# Exploring a minibinder against a Mur ligase domain-containing protein

The target is a Mur ligase domain-containing protein from *Nocardioides* sp.

Target sequence: MEGSDVAAGLSARPVRPPLTPFRQIVDWLAAEAPVHADGDPTTLITGISLNSTRIVPGDLYAALPGAFTHGAEFARQALASGAVAVLTDSVGATMVPTGTPVAVVDAPRPLLGSLAAKI

Starting binder: MNAKEFLELVAEVIRIQEQYEKSSRETMAGLERIAARAEGEDPVLLELARRAMRGLKKSPHALAEALDDVLDYLIQRLRQAALEERAQ

Modelled complex:
């Protein structure tokens, strides 16, 4: 399997993904950590990715703090690619365009597994 | 700076080197476990783990990017597995 084709294989998605309202995402997060949320609670989410170049329409973009960059620096790119909501920390929240459904937690990276298992 | 101050800086650089080397060994061991788990079973995961091993040898930035690709792939696979379980 070729390198770029391997990365493109990461976009393999369920054919008919379930629809999850943003408020449900917030409720699942709140069961694990304090969460602050803003934006339309009825926005429908069909997927999740932490990679802004792998976003498909309907995704929750996980904009994570990294050692060198913050994923929220790419929030506009993710939204242009069809992300409908953002999960991030308080630093990242300052970078998310106004009006975007956003969920803010202190440490979003550890929550990705349980969240992905529910979406 | 005097000799004592330089000696303290030498000690600090050595501490930094030792922590970096320890972290690098632990990261390589973890990636080898992921690759071993993937071998013969998930060729995409195997290649992504190997890219992370190459990234570790290249730079901290290359490693960080490669680990995010491993994580994003596993998130998608976890999601697929969870959906299959709910369909039963």
């Amino acid at each position: 399997m070729e390198g770029s084709d391997v990365a493109a294989g990461l976009s393999a998605r369920p054919v008919r993904p379930p629809l999850t309202p943003f408020r449900q995402i917030v409720d699942w997060l709140a069961a694990e950590a304090p969460v602050h949320a803003d934006g339309d609670p009825t926005t429908l989410i069909t997927g999740i990715s932490l990679n802004s170049t792998r976003i498909v329409p309907g995704d929750l973009y996980a904009a994570l703090p990294g050692a060198f960059t913050h994923g929220a620096e790419f929030a506009r790119q993710a939204l242009a690619s069809g992300a409908v909501a953002v999960l991030t920390d308080s630093v990242g929240a300052t970078m998310v365009p106004t009006g975007t459904p956003v969920a803010v937690v202190d440490a979003p990276r550890p929550l990705l597994g349980s969240l992905a298992a529910k979406i | 700076m005097n000799a004592k101050e330089f000696l303290e800086l030498v000690a600090e650089v050595i501490r930094i080197q030792e922590q970096y080397e320890k972290s690098s060994r632990e990261t390589m061991a973890g990636l080898e476990r992921i690759a071993a788990r993937a071998e013969g079973e998930d060729p995409v995961l195997l290649e992504l783990a190997r890219r992370a091993m190459r990234g570790l040898k290249k730079s901290p930035h290359a490693l960080a990017e490669a680990l995010d690709d491993v994580l994003d792939y596993l998130i998608q696979r976890l999601r697929q597995a969870a959906l299959e379980e709910r369909a039963q």

All structures and binding outcomes here come from computation, not measurement.

## Arginine 51 to leucine, leucine 78 to methionine

If you make these replacements, predicted binding goes down. In the binder's third helix, Arg51 only grazes target Gly3 and Val6, and leucine makes no lasting contact. In the fourth helix, Met78 keeps leucine's contacts with target Gly113 and Ala117 and adds Ala116. The contacts don't explain the drop, and the starting binder remains the parent sequence.

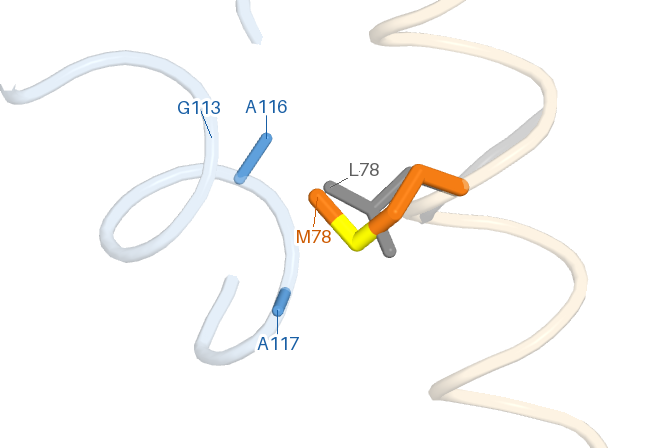
Leucine 78 to methionine near target Gly113, Ala116 and Ala117, with the old side chain gray, the new one orange and the target blue. Only one of the repeated predictions is pictured each time, with dashes for its possible hydrogen bonds; only those that persist from model to model count as bonds in the text.

## Glutamate 21 to leucine, aspartate 72 to glutamate

For this variant, we'd expect binding on par with the parent sequence's. Position 21, in the first helix, stays clear of the target either way. In the fourth helix, the longer Glu72 preserves aspartate's hydrogen bonds to target Ser49 and the Leu50 backbone, though binder Asp69 loses its bond to target Asn51. Neither replacement is kept.

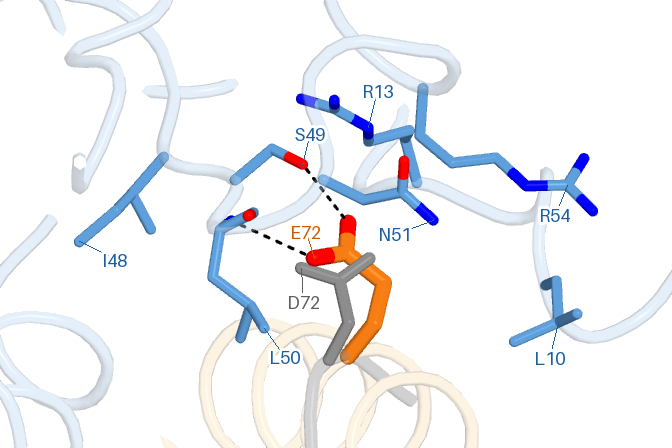
Aspartate 72 to glutamate beside target Ser49, Leu50 and Asn51.

## Glutamine 19 to asparagine, valine 44 to glutamate, aspartate 72 to glutamate, glutamine 76 to asparagine

If these are applied, predicted binding falls sharply. No reliable bound arrangement emerges, so only the old contacts offer clues. Binder Gln19 has none, but Val44 rests against target Val6, a greasy neighbor for a charged glutamate. Binder Gln76 hydrogen-bonds to the backbone of target Ile48, which the shorter asparagine may not reach. The variant is discarded.

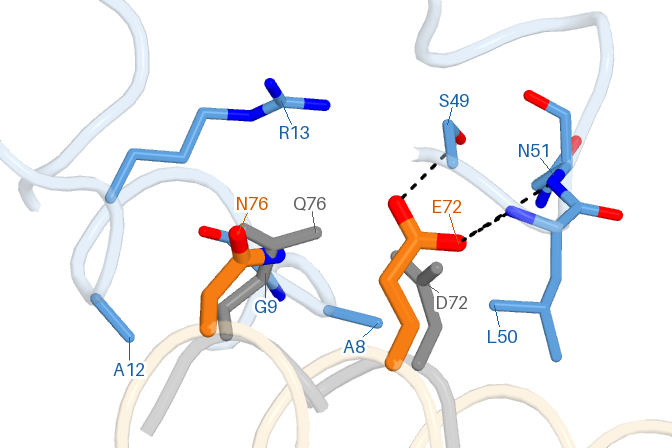
Aspartate 72 to glutamate and glutamine 76 to asparagine, with target Arg13, Ser49 and Leu50.

## Leucine 7 to lysine, aspartate 72 to glutamate

The predicted consequence is greatly weakened binding. Neither residue at position 7, in the first helix, steadily meets the target, and Glu72 reproduces aspartate's contacts. Small shifts elsewhere, such as binder Tyr73 leaving target Leu10, don't readily explain so large a drop. The parent sequence stands.

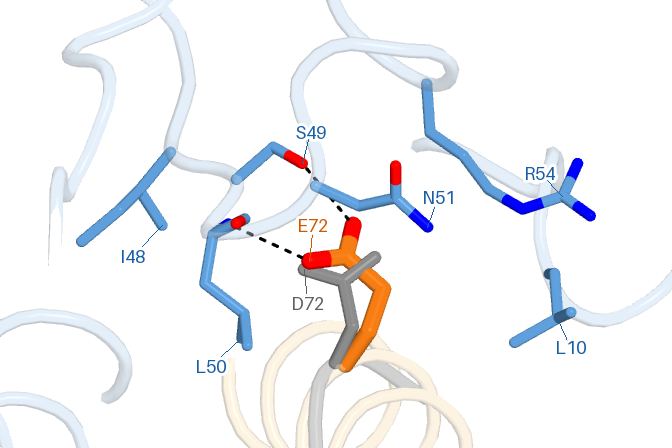
Aspartate 72 to glutamate alongside target Ile48, Ser49 and Leu50.

## Proline 60 to aspartate, aspartate 72 to glutamate

It would seem that this pair leaves predicted affinity much higher. Asp60 touches target Phe68 as proline did, and Glu72 keeps the same hydrogen bonds. The gains are in the binder's first helix, where Leu7 now meets target Gly113 and Ile14 meets target Arg109 and Pro110.

Aspartate often stabilizes the beginning of a helix, and at the start of the fourth it may help the bundle settle differently, though its effect isn't isolated. This variant becomes the parent sequence.

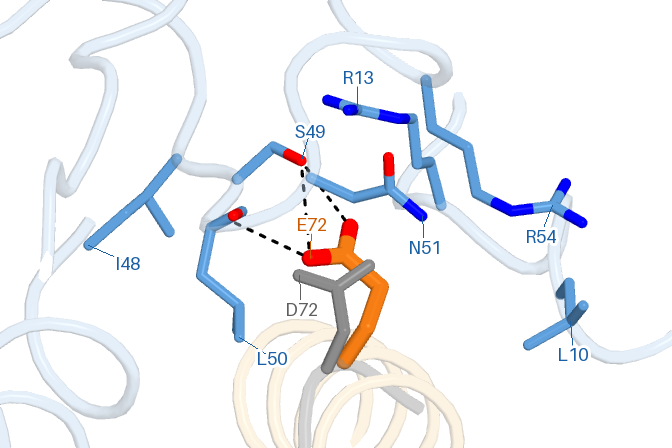
Aspartate 72 to glutamate with target Ser49, Leu50 and Arg54.

## Lysine 57 to leucine, glutamine 76 to lysine

If you make these replacements, modelled binding drops steeply. Leu57, in the third helix, loosens lysine's contact with target Phe68. Lys76 loses glutamine's hydrogen bond to the target's Ile48 backbone and brings positive charge near target Arg13 and Arg54, which probably compounds the loss. Both are dropped.

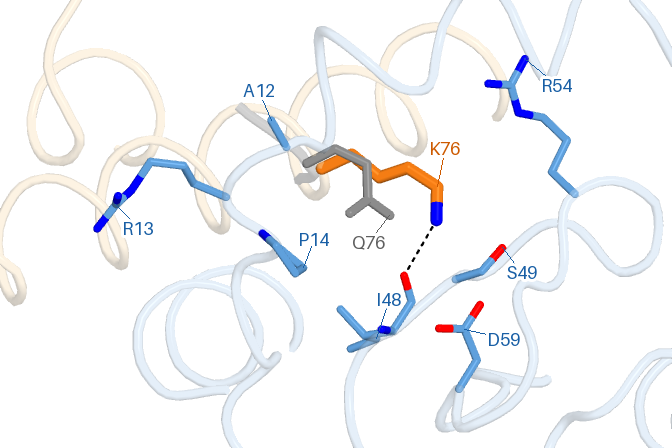
Glutamine 76 to lysine among target Arg13, Ile48 and Arg54.

## Aspartate 60 to proline, aspartate 68 to asparagine

Here we'd expect much weaker binding than the parent sequence's. Neutral Asn68, in the fourth helix, still touches target Leu50 but cannot form aspartate's salt bridge with target Arg109. Pro60 stays against target Phe68, while binder Leu7 and Ile14 lose their recently gained contacts. Either replacement could be responsible, and both aspartates stay.

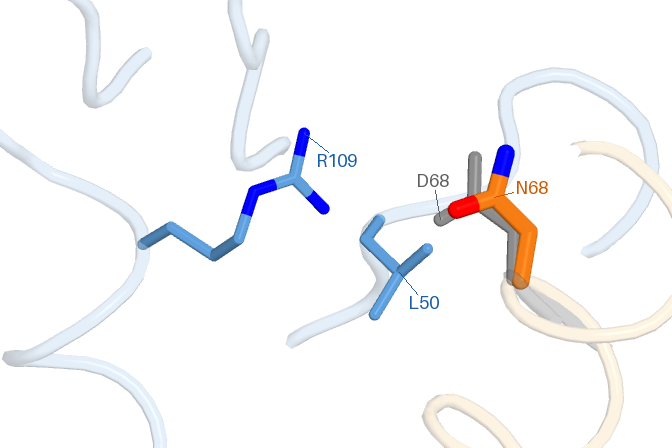
Aspartate 68 to asparagine next to target Leu50 and Arg109.

## Aspartate 60 to arginine, isoleucine 75 to aspartate

If this pair is applied, computed binding goes far down. The model finds no convincing way to seat the binder. Ile75, in the fourth helix, normally lies against target Leu112 and Ala116, and burying a carboxylate there is likely costly. Arg60 also reverses the charge at that helix's start. Neither is retained.

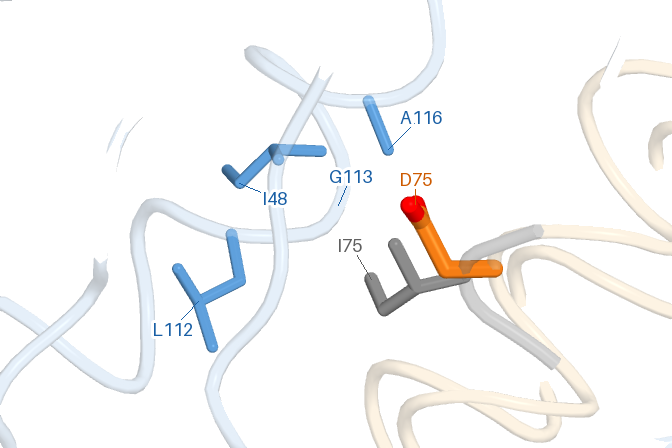
Isoleucine 75 to aspartate, overlaid on the parent sequence's pose near target Ile48, Leu112 and Ala116.

## Leucine 7 to lysine, tyrosine 20 to phenylalanine, glutamate 21 to leucine, alanine 82 to serine

The predicted consequence is strengthened binding. Lys7 touches target Ser114, where leucine touched Gly113. Binder position 20 stays off the target, Leu21 inherits glutamate's contacts with target Gly66 and Ala67, and Ser82 sits against target Ala117 as alanine did.

Leucine may suit that uncharged loop better, but no replacement can take individual credit. Lys7 earlier appeared in a much weaker prediction, so context seems to matter. All four join the parent sequence.

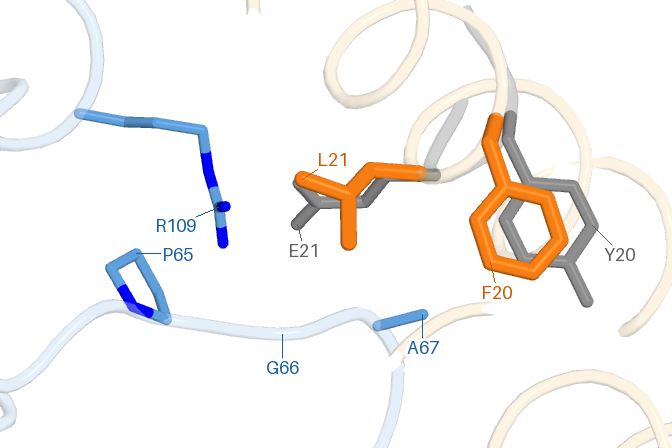
Glutamate 21 to leucine and tyrosine 20 to phenylalanine near target Pro65, Gly66 and Ala67.

## Leucine 78 to methionine, arginine 86 to glutamate

These replacements appear to leave predicted affinity lower. Met78 loses leucine's contact with target Ala116. Near the binder's C terminus, Arg86 donates a hydrogen bond to the backbone of target Ala117, which glutamate cannot do. Both methionine 78 variants fare worse, though neither isolates it. The parent sequence is unchanged.

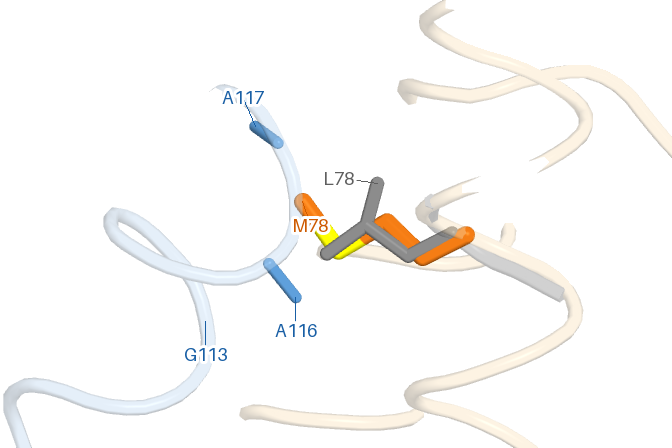
Leucine 78 to methionine facing target Gly113, Ala116 and Ala117.

## Lysine 7 to glutamine, aspartate 60 to proline, isoleucine 75 to methionine, glutamine 76 to glutamate

If you make all four, predicted binding plummets. Gln7 and Pro60 only brush their former partners, target Ser114 and Phe68. Met75 extends its reach to target Ile48 and Leu50, and Glu76 forms salt bridges with target Arg13 and Arg54. But glutamine's bond to the Ile48 backbone disappears, and the new contacts apparently don't compensate for the losses. None is kept.

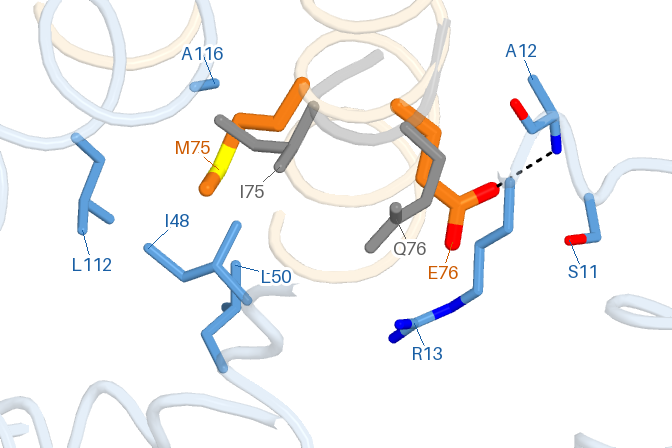
Glutamine 76 to glutamate and isoleucine 75 to methionine, with target Arg13, Ile48 and Leu112.

## Arginine 25 to leucine, lysine 57 to tyrosine, glutamate 72 to tyrosine, arginine 79 to leucine

For this variant, we'd expect far weaker binding. Tyr57 keeps contact with target Phe68, but the leucines forfeit hydrogen bonds to the target backbone: Arg25's from the second helix to Gly66, and Arg79's from the fourth to Thr46. Bulky Tyr72 trades glutamate's bonds to target Ser49 and Leu50 for bonds to Arg13 and Arg54. The original polar network seems the better fit, and it stays.

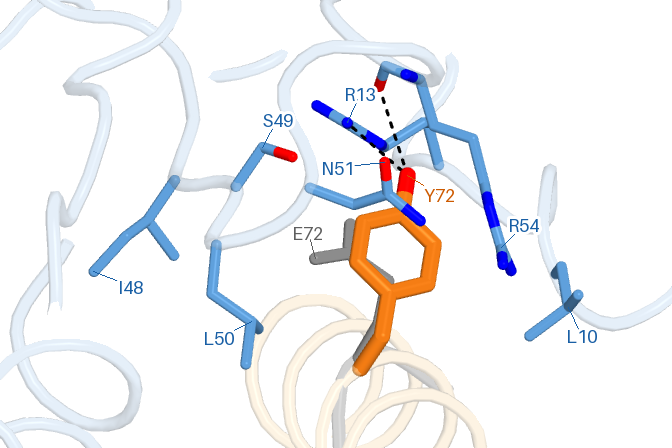
Glutamate 72 to tyrosine amid target Arg13, Ser49, Leu50 and Arg54.

## Leucine 21 to aspartate, glutamine 76 to glutamate

If these are applied, modelled binding falls a long way. Asp21 gains a hydrogen bond to the backbone of target Ala67 but leaves Gly66. Glu76 again misses the target's Ile48 backbone, plausibly because it lacks glutamine's amide hydrogen donor. Binder Glu72 also loses its bond to the target's Leu50 backbone. The variant is set aside.

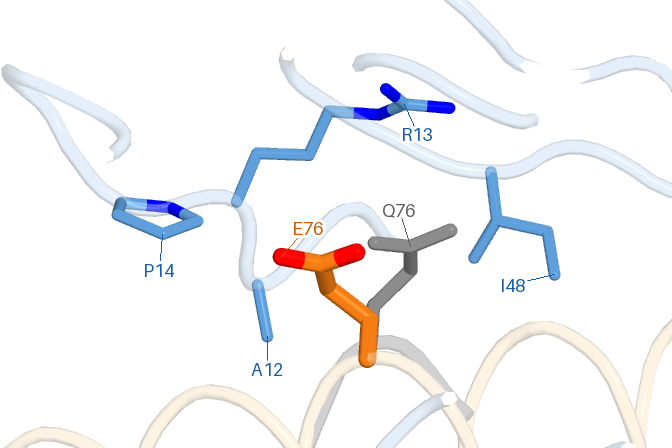
Glutamine 76 to glutamate near target Ala12, Arg13 and Ile48.

## Methionine 28 to tyrosine, aspartate 69 to leucine, leucine 78 to alanine, glutamine 80 to phenylalanine

The computed consequence is severely weakened binding. Binder Tyr28 and Phe80 retain their predecessors' partners, target Phe68 and Pro14, and Leu69 leans on target Arg54, which aspartate only skimmed. The clearest loss is at Ala78, which seems too short to cover target Gly113, Ala116 and Ala117 as leucine does. None carries forward.

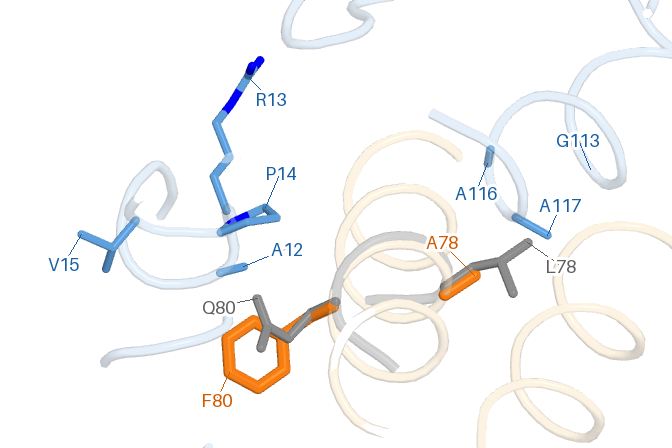
Glutamine 80 to phenylalanine and leucine 78 to alanine, with target Pro14, Gly113, Ala116 and Ala117.

## Lysine 7 to arginine, lysine 57 to arginine

It would seem that these leave predicted affinity about where it was. Arg7 adds target Gly113 to lysine's contact with Ser114, while Arg57 eases away from target Phe68. Both preserve a long, positive side chain, which may be why little changes. The lysines remain.

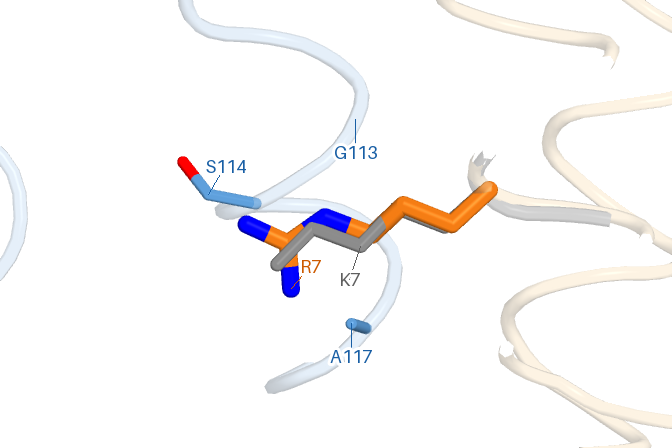
Lysine 7 to arginine beside target Gly113, Ser114 and Ala117.

## Glutamate 72 to isoleucine, isoleucine 75 to phenylalanine, arginine 79 to lysine, glutamine 80 to glutamate

If you make these fourth-helix replacements, predicted binding goes down heavily. Ile72 still touches target Ser49 and Leu50 but has no polar group to bond with them. Phe75 exchanges target Leu112 for Ile48, Lys79 abandons the target's Thr46 backbone, and Glu80 leaves target Pro14. Binder Asp68's salt bridge goes too. The damage is too widespread to assign, and the parent sequence stands.

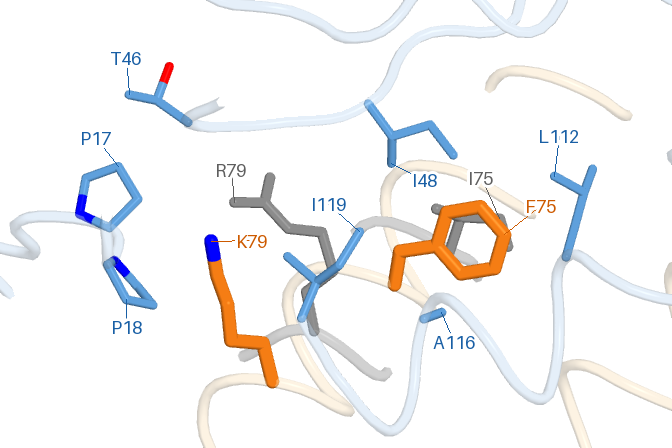
Arginine 79 to lysine and isoleucine 75 to phenylalanine, with target Thr46, Ile48, Leu112 and Ile119.

## Glutamate 18 to alanine, leucine 56 to asparagine

For this variant, we'd expect stronger binding than the parent sequence's. Both replacements give up contact: Glu18, in the first helix, grazed target Arg109 and Pro110, and Leu56, in the third, touched target Phe68. Elsewhere, binder Phe20 takes over target Ala67 from Leu21, and binder Val44 and Glu47 reach target Gly9 and Val6. A subtle reseating may help, but the contacts give no clear explanation. Both replacements are kept.

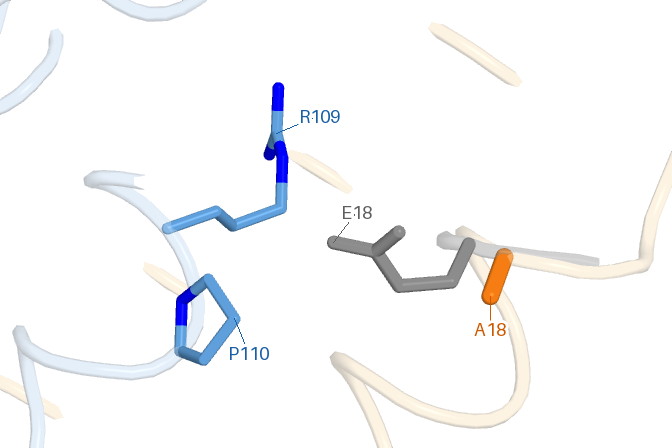
Glutamate 18 to alanine near target Arg109 and Pro110.

## Alanine 64 to serine, glutamine 76 to glutamate

If this pair is applied, predicted binding drops markedly. The more polar Ser64, in the fourth helix, weakens alanine's contact with the ring of target Phe68. Glu76 has no stable target contact, and the Ile48 backbone bond is missing once more. Neither is adopted.

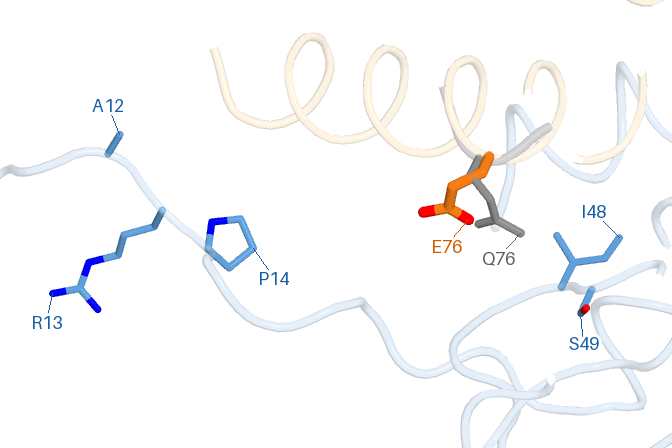
Glutamine 76 to glutamate with target Arg13, Ile48 and Ser49.

## What this target wants from a binder

The best design carries Lys7, Ala18, Phe20, Leu21, Asn56, Asp60, Glu72 and Ser82. It has a confidently modelled interface and is predicted to bind far better than the starting binder.

Final binder: MNAKEFKELVAEVIRIQAQFLKSSRETMAGLERIAARAEGEDPVLLELARRAMRGNKKSDHALAEALDDVLEYLIQRLRQASLEERAQ

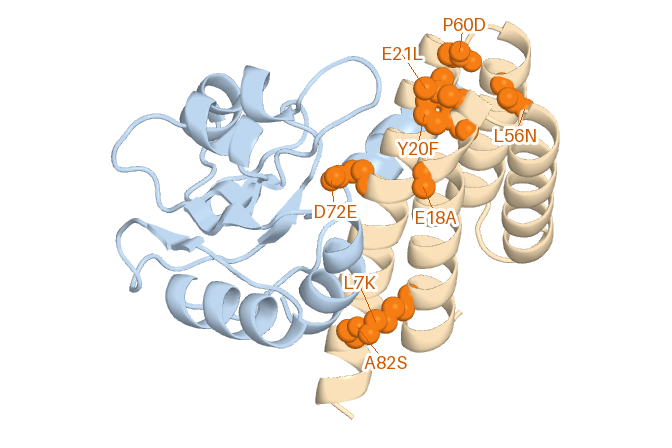
The final complex, with the target pale blue, the binder pale orange and side chains that differ from the start as orange spheres.

Every variant combines replacements, so lessons about single positions are inferences. The predictions favor an interface carried by the binder's fourth helix, with polar side chains matched to the target's strand and its neighboring backbone. That means an acid at 72 for target Ser49 and Leu50, glutamine at 76 for Ile48, and arginine at 79 for Thr46. Binder Asp68 pairs with target Arg109, and Arg86 bonds to the Ala117 backbone.

Against the target helix running through Leu112, Gly113, Ala116 and Ala117, the predictions favor medium-sized, branched hydrophobic residues, Ile75 and Leu78. Near target Phe68, they favor Asp60 and a small, nonpolar Ala64. Supporting contacts from the first and third helices appear more adaptable.

They disfavor charge or extra bulk at 75, methionine or alanine at 78, a neutral residue at 68, and hydrophobic residues at 72. Most consistently, they favor leaving Gln76 alone: asparagine, lysine and glutamate appear there only in variants predicted to bind far worse, even when new salt bridges form.